Engineer: The target is a DnaD domain protein from Eubacteriales, possibly a single domain of it: MYSKVIEFYLKKINSTASFSEVKLIDSYIDEMEEDLIIEAMNITIKNNKANTRYATRYIKAILDNWLNENITTLKQYRSKGGEQNARDEPTKRSFKKGYGTKI

The starting nanobody, numbered sequentially rather than by an antibody scheme, is: QVQLQESGGGLVQAGGSLRLSCAASGYTFSIIITGWYRQAPGKEREFVAAILSSGSTHYADSVKGRFTISRDNAKNTVYLQMNSLKPEDTAVYYCAALARIRGSYLYWGQGTQVTVSS

Backbone model:
Amino acid sequence: MYSKVIEFYLKKINSTASFSEVKLIDSYIDEMEEDLIIEAMNITIKNNKANTRYATRYIKAILDNWLNENITTLKQYRSKGGEQNARDEPTKRSFKKGYGTKI
Amino acid sequence: QVQLQESGGGLVQAGGSLRLSCAASGYTFSIIITGWYRQAPGKEREFVAAILSSGSTHYADSVKGRFTISRDNAKNTVYLQMNSLKPEDTAVYYCAALARIRGSYLYWGQGTQVTVSS
Repeated sequence: MYSKVIEFYLKKINSTASFSEVKLIDSYIDEMEEDLIIEAMNITIKNNKANTRYATRYIKAILDNWLNENITTLKQYRSKGGEQNARDEPTKRSFKKGYGTKI
Repeated sequence: QVQLQESGGGLVQAGGSLRLSCAASGYTFSIIITGWYRQAPGKEREFVAAILSSGSTHYADSVKGRFTISRDNAKNTVYLQMNSLKPEDTAVYYCAALARIRGSYLYWGQGTQVTVSS
């Protein structure tokens, strides 16, 4: 079975990825358009995170931010400002759930 | 379901060669990637090599130039040709495949022992 997402990921992002990392990336194919997942990988390359030990986590943070904003297609991404929203690197805002909780 | 059956392990002298085989059965058309991992006693399981549906291959640095992964699509079998074997290649070698059926599932073979004597 051919997967352009997994082919791109192993070739451009993480050539020795564990199968758990491959499985994680593959899980997003059920949630969003493949071309949008590849766009997150292009952002990762542009920000010099490819071929680092953080590459997969960096991609995951981008994809999770887009899912949280209901962005699941490349068309939606581009209509919401594209490159500017793509500069929304992994931030601690979604990690800071505790300070946003009220009693 | 995908089942993986490994073969070809054994005892070999340093500098020798072995070829491992991983025969896949079941929903083999759903396999995205097949590869080999190995585990030496007291060590973590480590990546060795992988082959994608496109035929693209990937190798751990420790085996580049010595090991070759290949596939025979007619037999649903992936091979690991291991040349110039060293004692540090001694491990249990596991075949693994990631398949997309209704989601991604990781399948493992039971392992085959490779022992390289000095």

What does the site look like?

Analyst: All structures and binding effects here are computed, not measured. The site spans the target's N-terminus, nearby helices and a connecting loop. Target Met1 forms backbone hydrogen bonds with the nanobody's CDR1, while target Glu7 and Leu10 meet CDR2. Binder Ile33, Tyr37, Ala96 and Leu106 surround target Phe19, and CDR3 reaches across target Val22 and Lys23 to the acidic Asp26 and Asp30.

Engineer: What does Leu98Phe do in the nanobody's CDR3?

Analyst: It is predicted to be severely damaging. Leu98 rests against target Val22 and Lys23, whereas with phenylalanine the complex cannot be placed reliably. A rigid, larger ring may not fit against this helix. The starting sequence remains the working design.

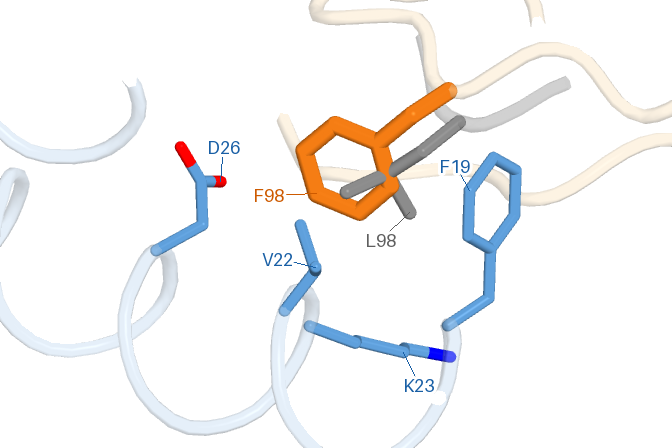
Leu98Phe is shown with the old side chain gray, the new one orange, and target Phe19, Val22, Lys23 and Asp26 blue. Dashes in these pictures mark polar contacts in a single prediction; the text follows the consensus of the predictions, so the two can differ.

Engineer: And Arg100Ile, in the same loop?

Analyst: That comes out far behind in the prediction, so arginine stays. Arg100 forms salt bridges with target Asp26 and Asp30, hydrogen-bonds to the Asp26 backbone and touches target Met1 and Ile29. The variant has no dependable pose, plausibly because isoleucine lacks both the reach and the charge for this acidic patch.

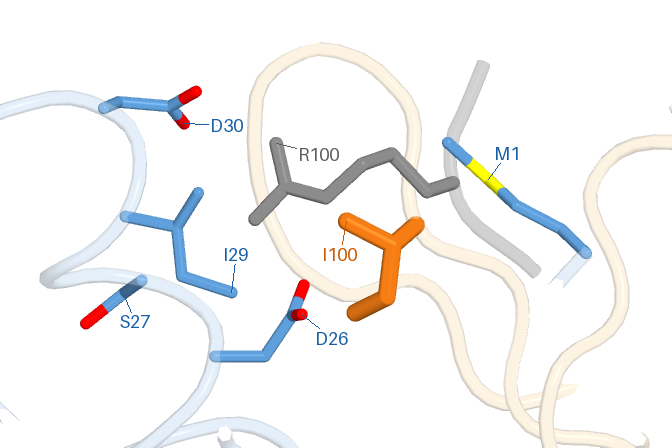
Arg100Ile is laid onto the earlier design's pose beside target Met1, Asp26, Ile29 and Asp30.

Engineer: How does Ile32Leu fare in CDR1?

Analyst: It is predicted to be advantageous and enters the working design. Ile32 contacts target Ile6; leucine keeps that contact and also reaches target Met1. The two side chains are equal in size, so moving the branch farther from the backbone probably gives a better hydrophobic fit.

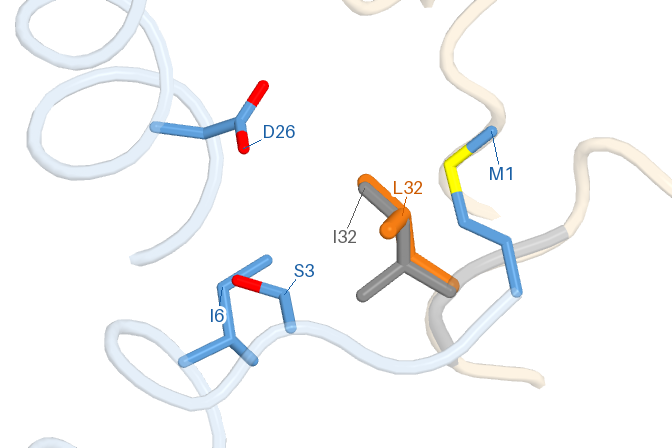
Ile32Leu is shown with target Met1, Ser3, Ile6 and Asp26.

Engineer: What about Tyr59His in CDR2?

Analyst: The prediction is essentially unchanged. Tyr59 only grazes target Thr16, and histidine makes no lasting contact, which suggests a peripheral position. The working design keeps tyrosine.

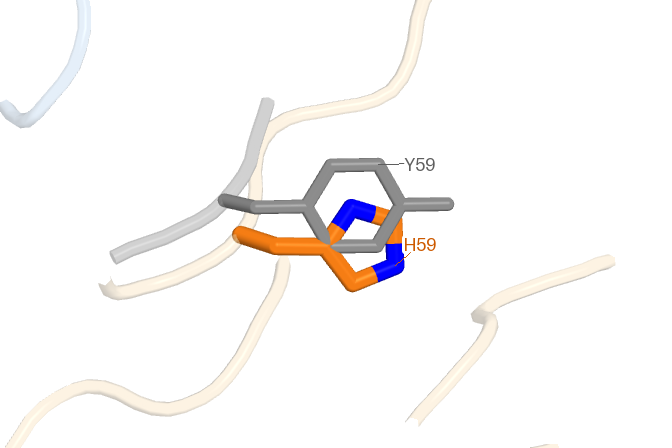
Tyr59His is shown with no target residue close enough to be drawn.

Engineer: What happens with Gly35Pro+Ser104Tyr, in CDR1 and CDR3?

Analyst: The pair is predicted to be very damaging and is dropped. Gly35 lightly brushes target Phe19, while Ser104 hydrogen-bonds to target Asp26 and, through its backbone, to Lys23. The variant's placement is too uncertain to read contacts from. Proline could distort the backbone and tyrosine could crowd the helix, but this variant cannot separate those effects.

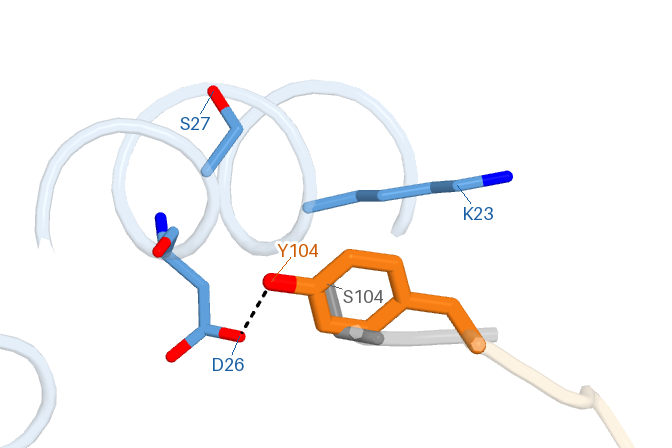
Ser104Tyr is shown beside target Lys23, Asp26 and Ser27.

Engineer: And Gly35Lys+Ser54Arg?

Analyst: This variant falls far behind in the prediction, and neither substitution is kept. Ser54, in CDR2, hydrogen-bonds to target Glu7 through both backbone and side chain. Arginine might seem a natural partner for glutamate, yet no reliable arrangement emerges. It may be too long, or lysine may lack room where Gly35 sits beside target Phe19.

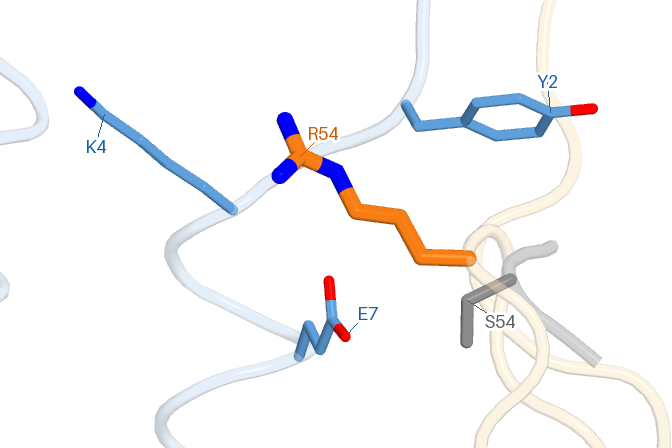
Ser54Arg is shown with target Tyr2, Lys4 and Glu7.

Engineer: How about Phe29Ser+His58Phe, in CDR1 and CDR2?

Analyst: It comes out ahead in the prediction, and both substitutions join the working design. His58 lies against target Leu10 and Lys11 and hydrogen-bonds to the Ser15 backbone. Phenylalanine gives up that bond but nestles against all three. Ser29 only skims target Met1 here, where Phe29 has a backbone hydrogen bond.

Nearby, binder Ser53 gains a bond to the target's Tyr2 backbone and Ser56 gains one to target Glu7, while Ser54 loses its backbone bond to that glutamate. A nonpolar ring plausibly suits the leucine and the lysine's hydrocarbon stem, though neither substitution can be credited alone.

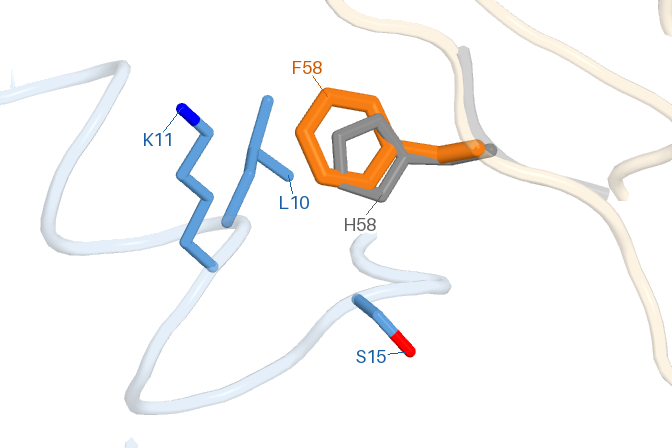
His58Phe is shown with target Leu10, Lys11 and Ser15.

Engineer: What does Ser56Asn+Leu98Tyr give?

Analyst: It is predicted to be strongly damaging and is set aside. Asn56 preserves serine's hydrogen bond to target Glu7. Tyr98 retains target Val22 and Lys23, adds Phe19 and Asp26, and hydrogen-bonds to the latter. However, binder Ile31 and Tyr37 lose their bonds to the backbones of target Met1 and Phe19, and binder Phe47 leaves target Thr16. The larger ring may win local contacts by displacing the rest of the nanobody.

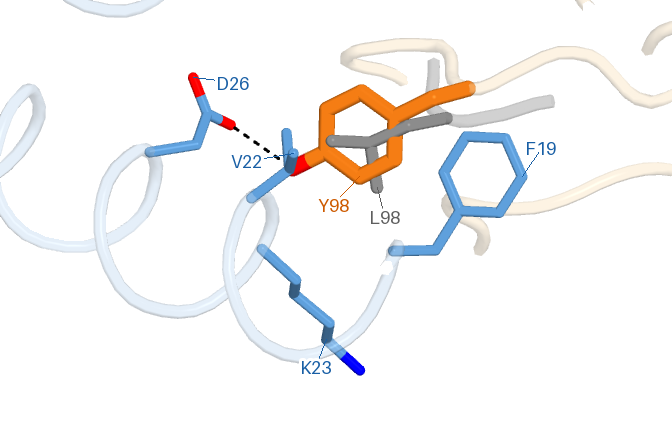
Leu98Tyr is shown among target Phe19, Val22, Lys23 and Asp26.

Engineer: And Ser53Thr+Gly103Arg, in CDR2 and CDR3?

Analyst: This pair is predicted to be advantageous, and both are carried forward. Like serine, Thr53 touches target Met1 and hydrogen-bonds to its backbone, but the bond to target Tyr2 disappears. Binder position 103 has no persistent target contact as either glycine or arginine. The contacts do not explain the gain.

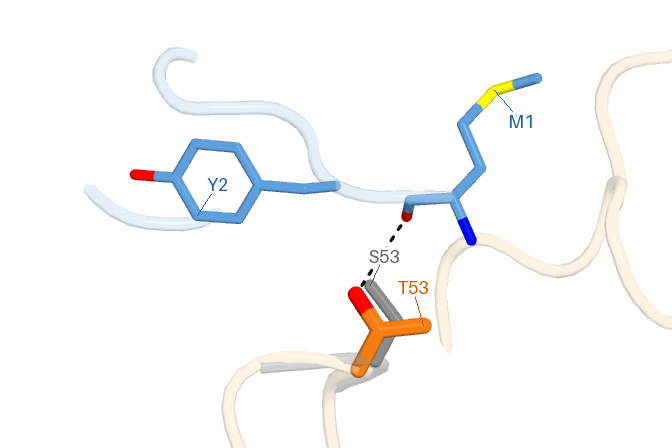
Ser53Thr is shown next to target Met1 and Tyr2.

Engineer: How does Leu32Ile+Phe58Arg compare?

Analyst: It trails far behind in the prediction, so the working design stands. Ile32 still touches target Met1 and Ile6, but Arg58 keeps only target Ser15, losing Leu10 and Lys11. Despite some new contacts elsewhere, binder Ser56 loses its bonds to target Glu7 and Lys11, and binder Phe47 loses target Thr16. A positive charge near target Lys11 may be unfavorable, although reversing the earlier gain at binder position 32 could also contribute.

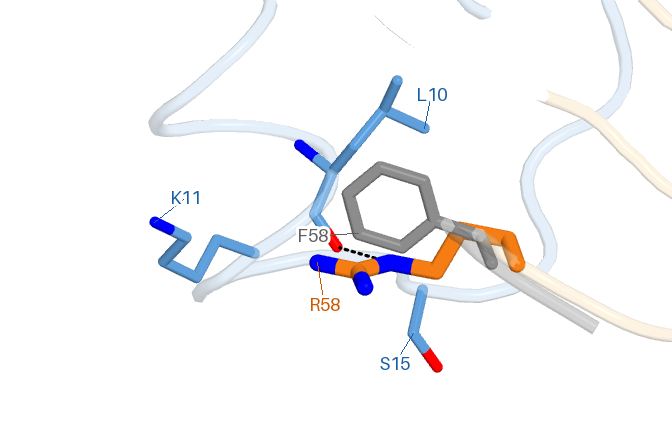
Phe58Arg is shown beside target Leu10, Lys11 and Ser15.

Engineer: What about Ser104Tyr by itself?

Analyst: It is predicted to be damaging, and serine stays. Tyrosine preserves the hydrogen bond to target Asp26, adds one to its backbone and lies along target Lys23, Asp26 and Ser27. Meanwhile, binder Arg100 leaves target Met1 and shifts its salt bridge from Asp26 to Asp30. The ring appears to compete with arginine for this patch, at a cost its own contacts do not repay.

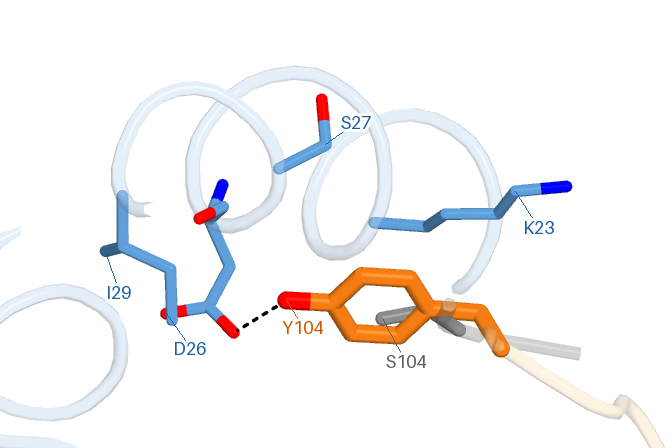
Ser104Tyr is shown with target Lys23, Asp26, Ser27 and Ile29.

Engineer: What is the result for Ser29Ile+Leu98Ile?

Analyst: The prediction puts it far behind, and neither is adopted. In the current working design, Ser29 makes a backbone hydrogen bond with target Met1; isoleucine there has no stable contact. Ile98 keeps target Val22 and Lys23 and adds Phe19. Binder Ile33 and Tyr37 gain contacts, but Ile31 loses its bond to target Met1, and Leu32 separates from target Met1 and Ile6. Either substitution could be shifting CDR1 off the target's N-terminus.

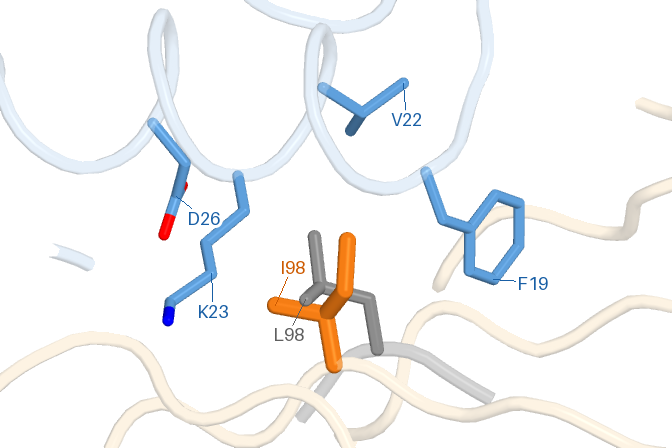
Leu98Ile is shown with target Phe19, Val22, Lys23 and Asp26.

Engineer: And Leu106Tyr in CDR3?

Analyst: That is predicted to be highly damaging, so leucine remains. Tyrosine keeps leucine's contact with target Phe19 and extends to Lys23. Some contacts form elsewhere, but binder Ala50 loses target Phe19, Leu32 loses target Ile6, and Ile31 loses its bond to target Met1. Extra bulk at the edge of the pocket may tilt the whole interface.

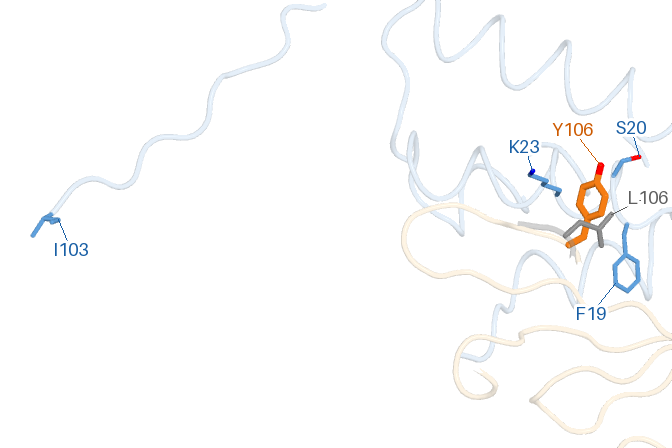
Leu106Tyr is shown near target Phe19, Ser20, Lys23 and Ile103.

Engineer: How does Leu32Ile+Phe58Val fare?

Analyst: It comes out far behind in the prediction and is discarded. Val58 reaches target Leu10 but no longer Lys11 or Ser15, and Ile32 exchanges target Met1 and Ile6 for a glancing touch on Asp26. Binder Ile31 also loses its bond to target Met1. Valine may be too small to replace the ring, but its effect is entangled with the change at position 32.

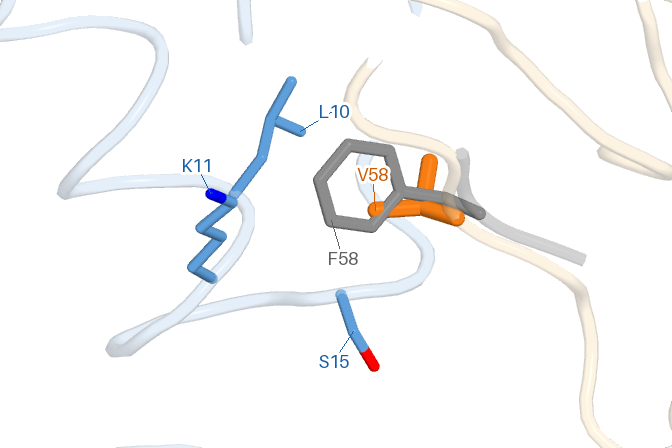
Phe58Val is shown with target Leu10, Lys11 and Ser15.

Engineer: What about Ser29Trp+Ala96Val?

Analyst: The pair is predicted to be tolerated, with no clear gain, so the working design is unchanged. Trp29 keeps the backbone bond to target Met1, and Val96, in CDR3, touches target Phe19 as alanine does. Both larger side chains seem to be accommodated without adding a new interaction.

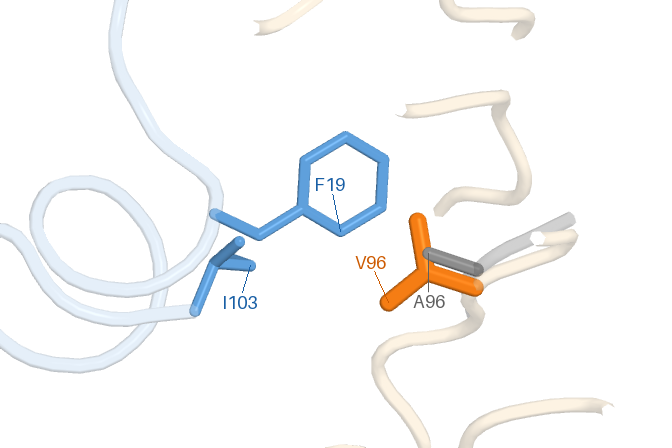
Ala96Val is shown beside target Phe19 and Ile103.

Engineer: And Ser56Arg in CDR2?

Analyst: It is predicted to be severely damaging and is not kept. Ser56 hydrogen-bonds to both Glu7 and Lys11 of the target. Arginine loses those bonds and lies against the lysine, bringing like charges together. A small hydroxyl, able to donate and accept hydrogen bonds, probably suits this mixed-charge spot better.

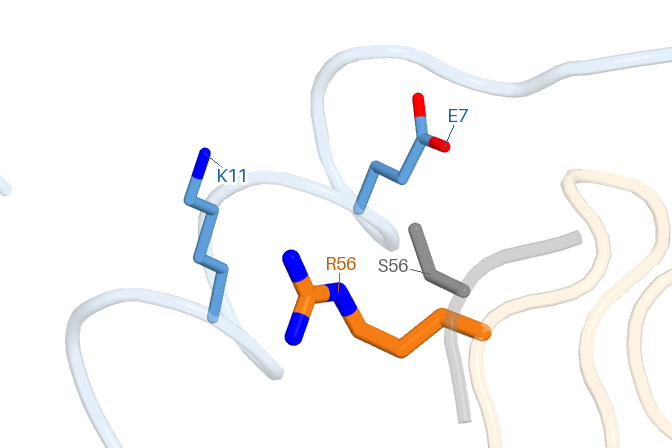
Ser56Arg is shown with target Glu7 and Lys11.

Engineer: Which design is best overall?

Analyst: The one carrying Phe29Ser+Ile32Leu+Ser53Thr+His58Phe+Gly103Arg, which comes out far ahead of the start in the prediction and has a confidently modelled interface. Its sequence is: QVQLQESGGGLVQAGGSLRLSCAASGYTSSILITGWYRQAPGKEREFVAAILTSGSTFYADSVKGRFTISRDNAKNTVYLQMNSLKPEDTAVYYCAALARIRRSYLYWGQGTQVTVSS

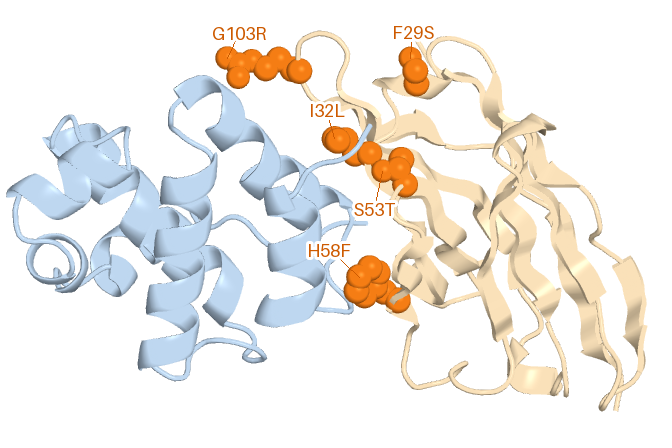
The whole final complex is shown with the target pale blue, the binder pale orange and the side chains that differ from the start as orange spheres.

Engineer: What does this target want from a binder?

Analyst: The predictions favor closely fitted hydrophobic side chains: Leu32 against target Met1 and Ile6, Leu98 against target Val22 and Lys23, and probably Phe58 across target Leu10 and Lys11, although position 58 never changes alone. Target Phe19 sits among binder Ile33, Tyr37, Ala50, Ala96 and Leu106. The favored polar pattern has the CDR1 backbone and Thr53 bonding to target Met1, small hydroxyls at 54 and 56 facing target Glu7, and Arg100 with Ser104 meeting target Asp26.

The predictions disfavor aromatic rings at binder positions 98, 104 and 106, isoleucine in place of Arg100, and arginine beside target Lys11. Replacing Gly35 also looks risky, on evidence from paired substitutions only. Added local contacts are not expected to strengthen binding when they cost the nanobody its hold on the target's N-terminus.